The site on this Hpt domain-containing protein poses a mixed chemical problem: its helices expose leucine, methionine and phenylalanine beside polar and charged side chains. A binder has to cover the greasy surface without burying those polar groups unpaired.

The target sequence is: MPLVRAELLGRLKSMQTTPLPIDFAALTELMGGNHDGVCSLLEMFVSELLADLTASTIAIEANDRTTLQQIAHRLKGTSANLTALMLSATASELEQSCKEADDPQLLASHQKMIEQGTRLREAIAHWLDSASPTNESETDLSS

The starting design, a 65-residue helical minibinder, is: MSEALKIALKLLEERKELFTEEEAKELEKRIEEVIKKYNLNPSESKELYFKLAIKVIRNSSRRSQ

Computed backbone of the complex, before any changes:
């Protein structure tokens, strides 16, 4: 079974070399090295992202294409602004699907956006937890 | 002063295709108001841009303008 193992290792290596759903270093550089500002921005965005993903699921279950389109449009713009281009692309596809796609294609587009939104939320959560300077040093005992 | 404003407006210009014309006008107006009112430095103006951009896009899409 060496071929199967090699293929699995190749897939894992590809995933590890694939860009994260957002380039945190690039965003930090755009913020002038303001790590605390990046954390605050991402905390605000993650809260809104979770709410939007939940609302999109409610909207598609209710067959409410108007609300779903509004959510997709919002996620497209806000995620692109943070350079989260994978989520933005799937949100753009969903926005278009709300206008023109049949129900099976709409559902597929929504699932793709949910997958990318989940990846992004998890990447942000992991980055905030592991890169946060407050994990050890922010129990500020100097008084 | 104007350096902080130039920086935030440059970020908007580089990302202008992400906004409708109404969103871009609203964002520019709010950036200018806040930077002048609080005399923000360049780092603060960058953070302001990103946070306001999210709020402006969200408000625009909710109203279905």
């Amino acid at each position: 079974m060496p071929l199967v193992r090699a293929e699995l290792l190749g897939r894992l290596k590809s995933m590890q070399t694939t860009p994260l759903p957002i380039d945190f270093a690039a965003l930090t550089e755009l913020m002038g090295g303001n790590h605390d500002g990046v954390c605050s921005l991402l905390e605000m965005f993650v809260s809104e992202l979770l709410a939007d993903l939940t609302a999109s699921t409610i909207a598609i279950e209710a067959n409410d294409r108007t609300t779903l389109q509004q959510i997709a449009h919002r996620l497209k713009g806000t995620s692109a602004n943070l350079t989260a281009l994978m989520l933005s692309a799937t949100a753009s596809e969903l926005e278009q699907s709300c206008k023109e796609a049949d129900d099976p294609q709409l559902l597929a587009s929504h699932q793709k956006m949910i997958e990318q939104g989940t990846r992004l939320r998890e990447a942000i959560a992991h980055w905030l937890d592991s890169a946060s300077p407050t994990n050890e040093s922010e129990t500020d005992l100097s008084s | 002063m104007s350096e902080a404003l130039k920086i935030a407006l440059k970020l908007l210009e580089e990302r202008k295709e992400l906004f409708t014309e109404e969103e871009a006008k609203e964002l520019e107006k709010r950036i200018e108001e806040v930077i002048k009112k609080y005399n923000l430095n360049p780092s603060e103006s960058k953070e302001l841009y990103f946070k306001l951009a999210i709020k402006v896009i969200r408000n625009s899409s909710r109203r279905s303008q």

Every structure here is a prediction, and every outcome is inferred from those models without measurement. Residues belong to the binder unless marked as the target's. Each design is compared with the reference, the best so far, and its mutations are dropped unless it takes that role.

The first design is Asn39Gly + Ser45Val, at loop and helix 3 positions with no lasting target contact. The pair is computed to be unfavorable. No reliable pose emerges, and the contacts do not explain why.

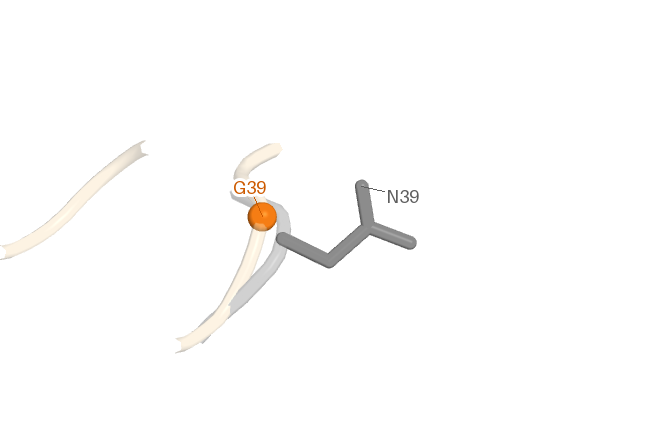
Asn39Gly is overlaid on the reference pose, old side chain gray and new orange, with no target residue (blue elsewhere) near enough to draw. Only one of the repeated predictions is pictured each time, with dashes for its possible hydrogen bonds; the description keeps to bonds found in a majority of the models.

Glu23Gln + Glu47Asn replaces a glutamate that grazes target His73 and another that rests against target Met31 and Gly37. The computed result is strongly unfavorable, and the binder's placement becomes uncertain. Losing either charge, or shortening residue 47, could be responsible.

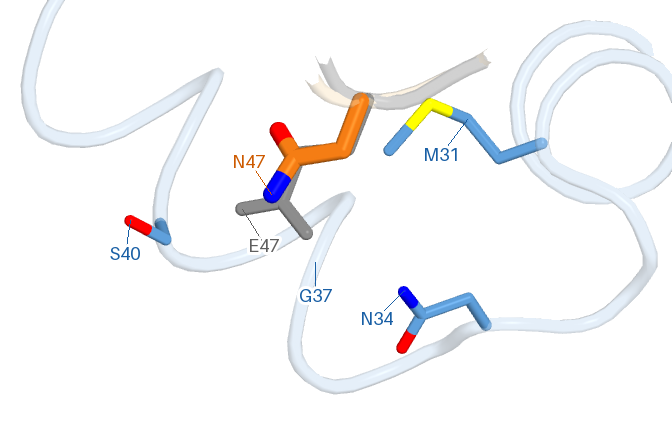
Glu47Asn is overlaid on the reference pose beside target Met31, Asn34, Gly37 and Ser40.

Ser43Asn + Ala53Val alters helix 3, where Ser43 hydrogen-bonds to target Asn34 and Ala53 just reaches target Asn81. This is computed to be favorable, and both mutations enter the reference. Asn43 gives up the hydrogen bond, while Val53 sits against target Thr78 and Asn81. Elsewhere, Glu23 gains a hydrogen bond to target His73, Lys55 meets target Met44, and Arg15 loses its bond to the backbone of target Asn81. Valine plausibly fills space that alanine leaves empty, though neither mutation is tested alone.

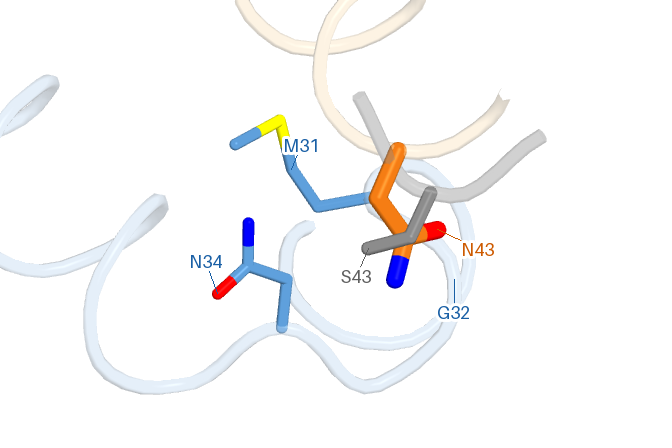
Ser43Asn appears with target Met31, Gly32 and Asn34.

Leu18Asn changes a helix 1 residue lying against target Ala80 and Asn81. It is computed to be strongly unfavorable, leaving no dependable pose. The two side chains are similar in size, so the likely cost is placing a water-seeking amide where a hydrocarbon fits.

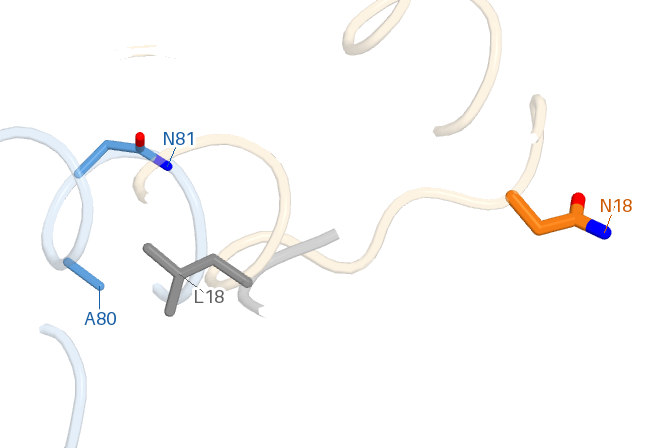
Leu18Asn is overlaid on the reference pose near target Ala80 and Asn81.

Lys6Arg + Leu18Phe changes a lysine with no steady contact and the same leucine on target Ala80 and Asn81. The computed effect is very unfavorable. The pose is unresolved; a rigid ring may fit poorly at 18, although Arg6 cannot be cleared.

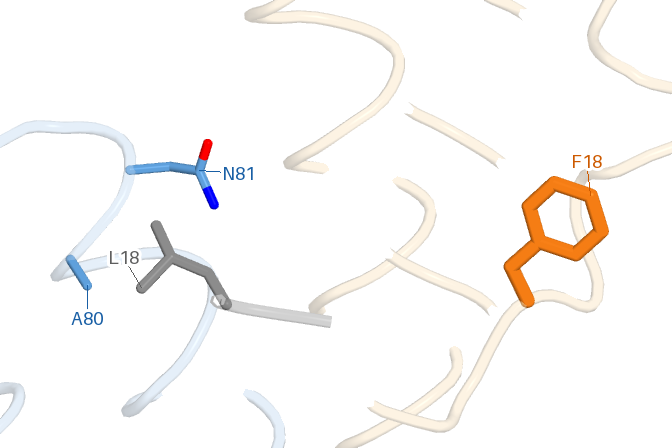
Leu18Phe is superimposed on the reference pose by target Ala80 and Asn81.

In Phe19Tyr + Glu47His, the original loop phenylalanine brushes target Asn81 and the glutamate leans on target Met31. Together the mutations are computed to be highly unfavorable, with no settled placement. Either the added hydroxyl or the exchange of an acid for an imidazole might disturb the fit.

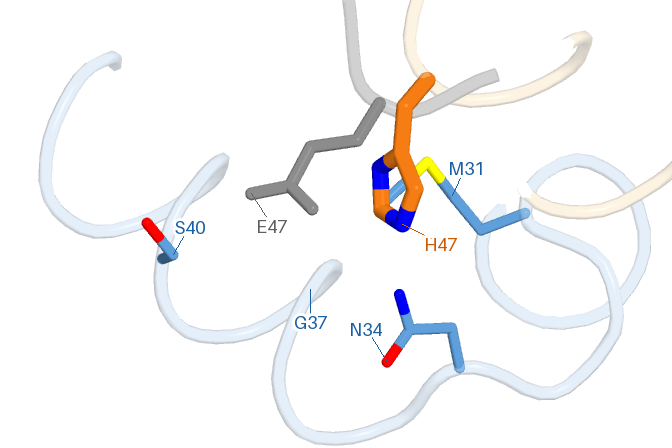
Glu47His is overlaid on the reference pose among target Met31, Asn34, Gly37 and Ser40.

Next comes Phe50Tyr + Lys51Phe. Phe50 nestles among target Leu30, Met31 and Leu41, while Lys51 runs along target Leu41 and Met44 and hydrogen-bonds to target Ser40. The design is computed to be strongly unfavorable and has no trustworthy pose. Tyrosine may force a hydroxyl into a greasy patch, and a phenylalanine side chain cannot replace lysine's hydrogen bond.

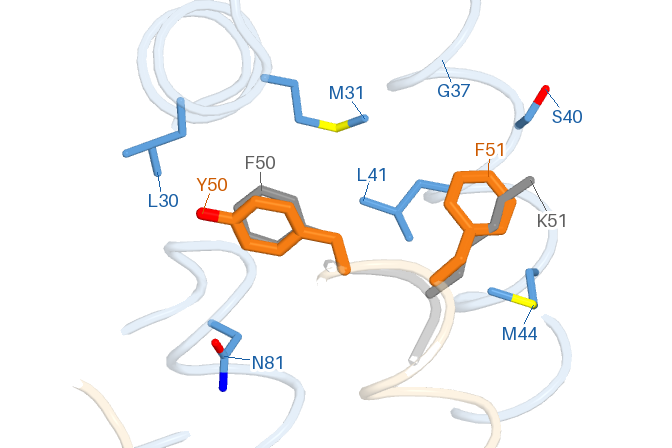
Phe50Tyr + Lys51Phe is shown with target Leu30, Met31, Ser40, Leu41 and Met44.

Ser61Thr adds a methyl group to a residue that skims target Gln70, His73 and Arg74. The change is computed to be about neutral, so the reference stands. Thr61 contacts target His73 and hydrogen-bonds to target Arg74, but these additions bring no evident benefit.

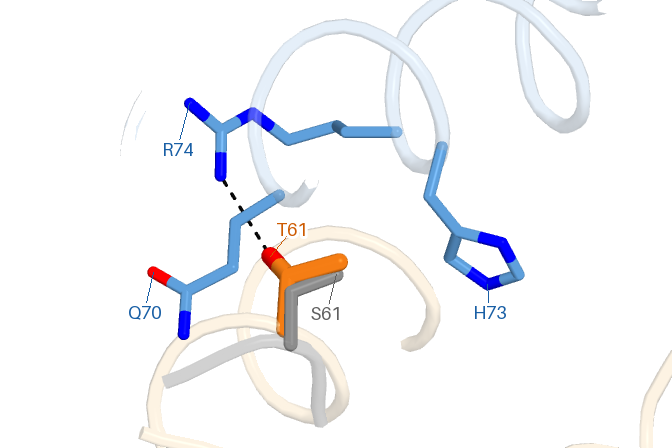
Ser61Thr appears beside target Gln70, His73 and Arg74.

Gln65Arg places a positive side chain at the C-terminus, where glutamine has no persistent target contact. Its computed effect is essentially neutral, and it is not kept. Arginine finds no steady partner either, which probably explains the indifference.

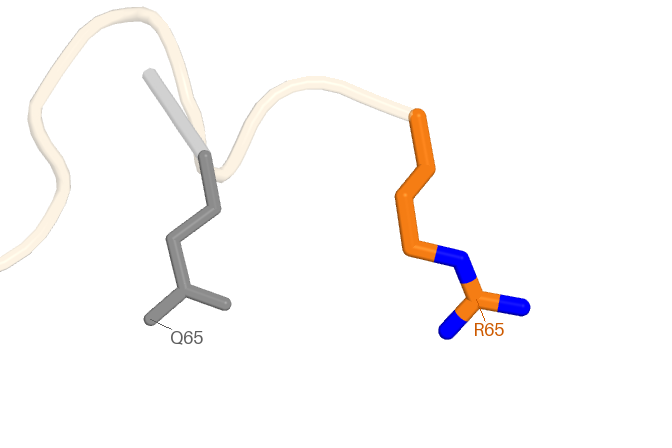
Gln65Arg is shown with the old binder laid onto the new pose and no target residue in drawing range.

Thr20Tyr enlarges a loop residue that only grazes target His73. The mutation is computed to be favorable and joins the reference. Tyr20 lies against target His73 and hydrogen-bonds to target Glu95, while Leu18 loses contact with target Asn81. The long aromatic side chain seems to span a gap that threonine cannot.

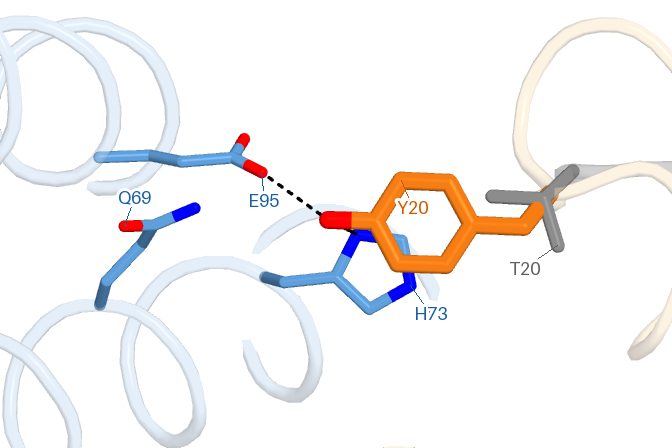
Thr20Tyr is shown with target Gln69, His73 and Glu95.

Lys46Arg + Phe50His changes two residues on target Met31, with Phe50 also touching target Leu30, Leu41 and Asn81. The outcome is computed to be strongly unfavorable. The binder adopts a different pose, in which Arg46 forms a salt bridge with target Asp52 but approaches the like charge of target Arg74, and His50 hydrogen-bonds to target Asp52 and Thr78. A smaller, polar ring may fail to hold the hydrophobic patch, and the new bonds apparently do not compensate.

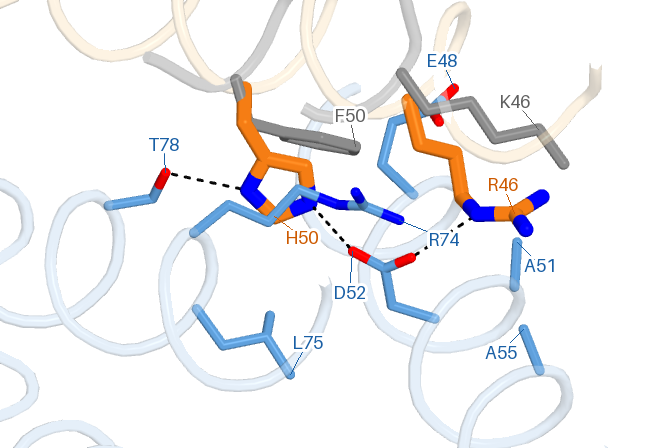
Lys46Arg + Phe50His is shown with the old binder laid onto the new pose, near target Ala51, Asp52, Arg74, Leu75 and Thr78.

Glu47Gln + Lys55Leu removes the charges from residues touching target Met31 and Met44, respectively. Computed to be very unfavorable, the design has no well-defined pose. Neither original residue forms a salt bridge with the target, so the contacts offer little explanation.

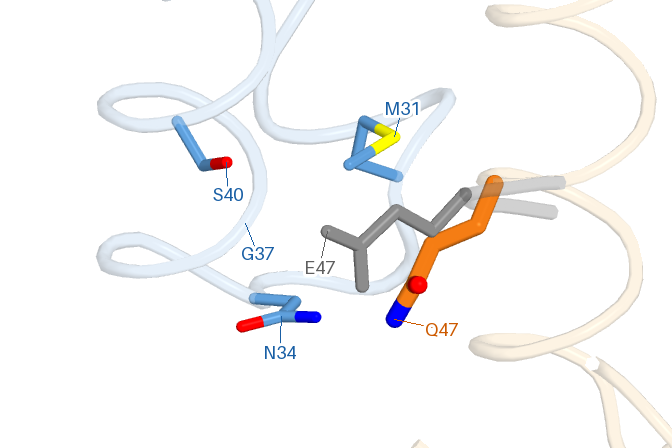
Glu47Gln is superimposed on the reference pose near target Met31, Asn34, Gly37 and Ser40.

Phe19Tyr now comes alone, at the loop position that brushes target Asn81. It is computed to be strongly unfavorable, and placement becomes unreliable. One hydroxyl is thus enough on this reference. Given so slight a target contact, Phe19 may matter mainly for the binder's own packing.

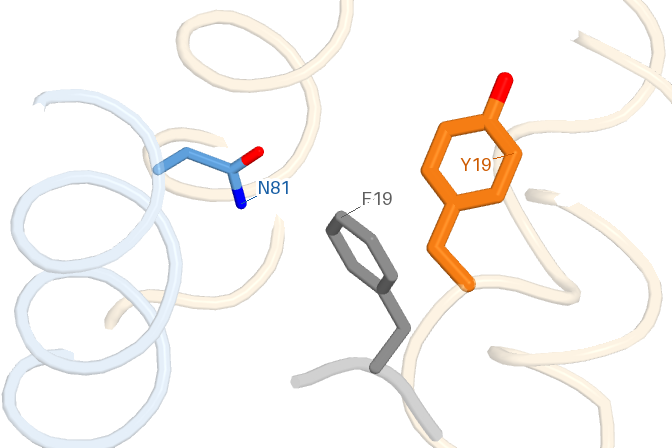
Phe19Tyr is overlaid on the reference pose beside target Asn81.

For Glu23Ala + Arg63Met, the old glutamate touches and hydrogen-bonds to target His73, while the arginine has no regular target partner. The computed outcome is highly unfavorable, without a credible pose. Alanine's inability to keep that bond is a plausible cause, though Met63 may contribute.

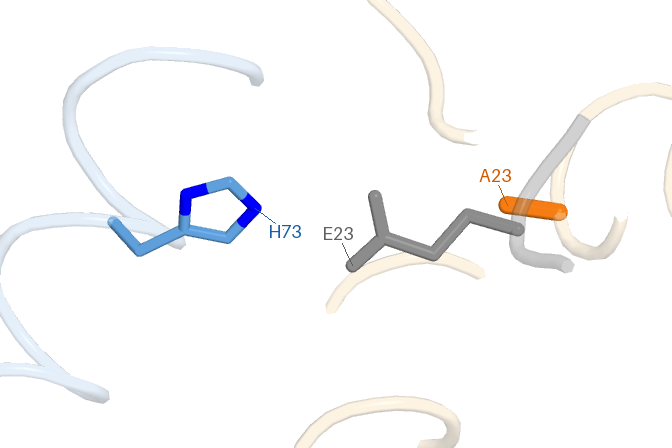
Glu23Ala appears with target His73.

Leu18Val + Tyr20Phe shortens the leucine on target Ala80 and removes the hydroxyl linking Tyr20, which lies on target His73, to target Glu95. The combination is computed to be strongly unfavorable. With the pose uncertain, reduced reach at 18 and lost hydrogen bonding at 20 both remain possible reasons.

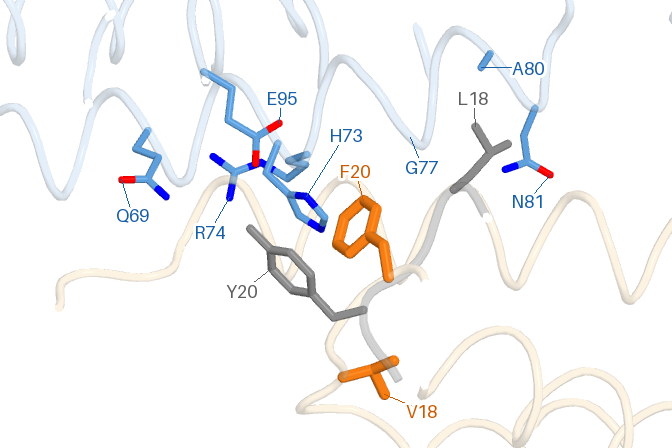
Leu18Val + Tyr20Phe is overlaid on the reference pose with target Gln69, His73, Ala80, Asn81 and Glu95.

Tyr20Ser puts a smaller hydroxyl-bearing residue where tyrosine engages target His73 and Glu95. This is computed to be very unfavorable. Ser20 makes no lasting contact, and packing is also lost between Glu23 and target His73 and between Val53 and target Thr78. A hydroxyl appears insufficient without the ring's reach and surface.

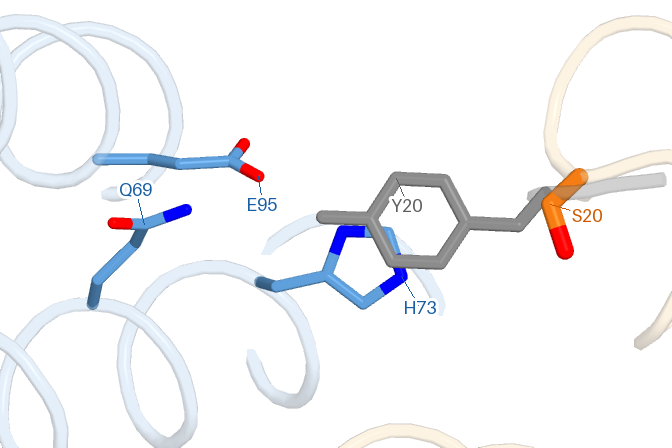
Tyr20Ser is shown beside target Gln69, His73 and Glu95.

Lys46Arg + Ser61Thr combines two mutations seen before. In the current reference, Lys46 touches target Met31, and Ser61 contacts target Gln70 and hydrogen-bonds to target Arg74. The pair is computed to be favorable, and this design becomes the reference. Arg46 extends across target Met31 and Gly32, and Thr61 keeps serine's contacts while adding packing against target Arg74. Tyr20 loses its bond to target Glu95, and Arg58 its packing against target Glu48. Broader coverage at both ends of helix 3 may explain the gain. Ser61Thr alone is neutral on an earlier reference, which hints at a role for Arg46 without isolating it.

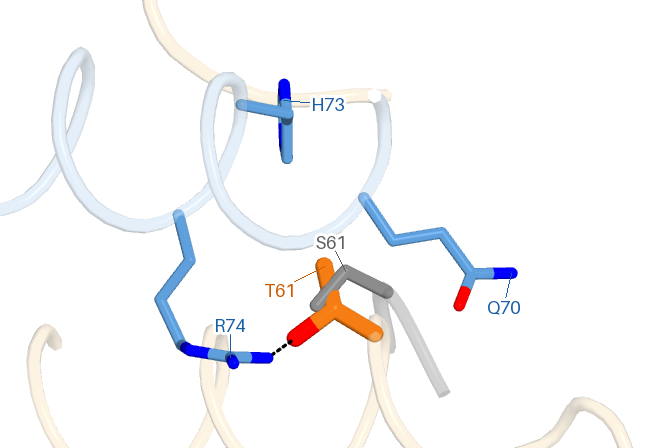
Ser61Thr is drawn with target Gln70, His73 and Arg74.

Leu18Trp + Glu23Arg enlarges the residue on target Ala80 and reverses the charge of the one bonded to target His73. The computed result is strongly unfavorable, with no convincing pose. The indole may be too bulky, and arginine cannot accept a hydrogen bond as glutamate does.

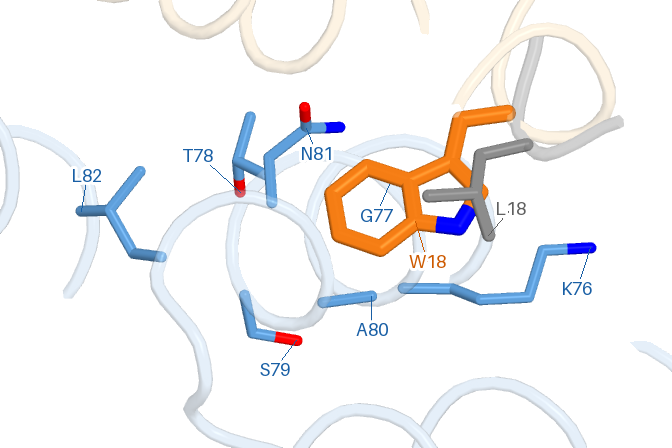
Leu18Trp is overlaid on the reference pose along target Lys76 through Leu82.

Leu18Phe + Ile57Ala changes the leucine on target Ala80 and an isoleucine covering target Arg74, Gly77 and Thr78. It is computed to be highly unfavorable. Phe18 still meets target Ala80, but Ala57 retains only target Arg74. Alanine probably leaves a gap over the glycine, although the ring at 18 may share the cost.

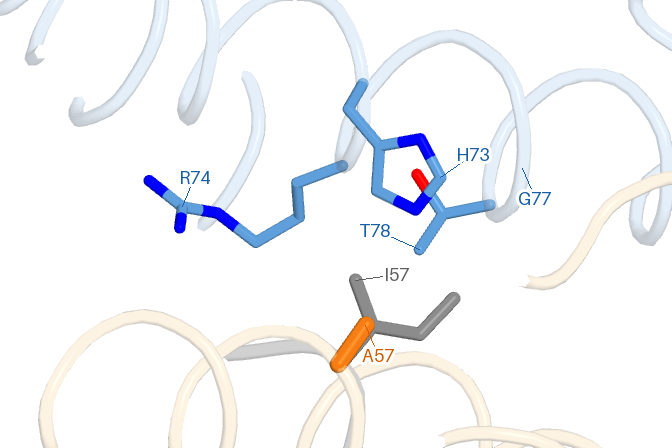
Ile57Ala appears with target His73, Arg74, Gly77 and Thr78.

The best design overall carries Thr20Tyr + Ser43Asn + Lys46Arg + Ala53Val + Ser61Thr. It is computed to be far more favorable than the start, with a confidently predicted interface.

Its sequence is: MSEALKIALKLLEERKELFYEEEAKELEKRIEEVIKKYNLNPNESRELYFKLVIKVIRNSTRRSQ

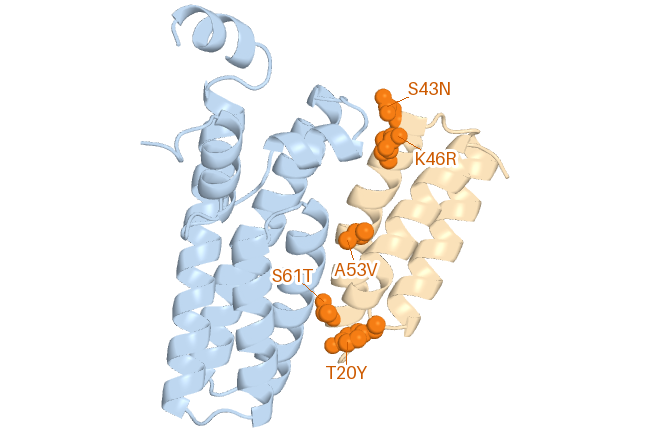
The final complex shows the target in pale blue and the binder in pale orange, with side chains that differ from the start as orange spheres.

The predictions favor a hydrophobic stripe along binder helix 3: Phe50 on target Leu30, Met31 and Leu41, Val53 on target Thr78 and Asn81, Ile54 on target Met44 and Phe45, and Ile57 over target Gly77. Polar links border it, from Tyr49 to target Asn81, Lys51 to target Ser40 and Thr61 to target Arg74, with a salt bridge from Arg58 to target Glu48. The long side chains of Arg46, Glu47 and Lys55 cover the target's methionines. Positions 49, 54 and 58 are never varied, so their roles rest on modelled contacts alone.

Outside that helix, the models prefer leucine at 18 against target Ala80, phenylalanine at 19, and Tyr20 and Glu23 together on target His73. The tyrosine's hydrogen bond ends up on target Gln69, suggesting that its reach matters more than one particular partner.

The predictions argue most directly against an amide at 18, an added hydroxyl at 19 and a short side chain at 20. Paired mutations also caution against resizing 18, making 50 more polar, putting a ring at 51, shrinking 57, or removing the acids at 23 and 47.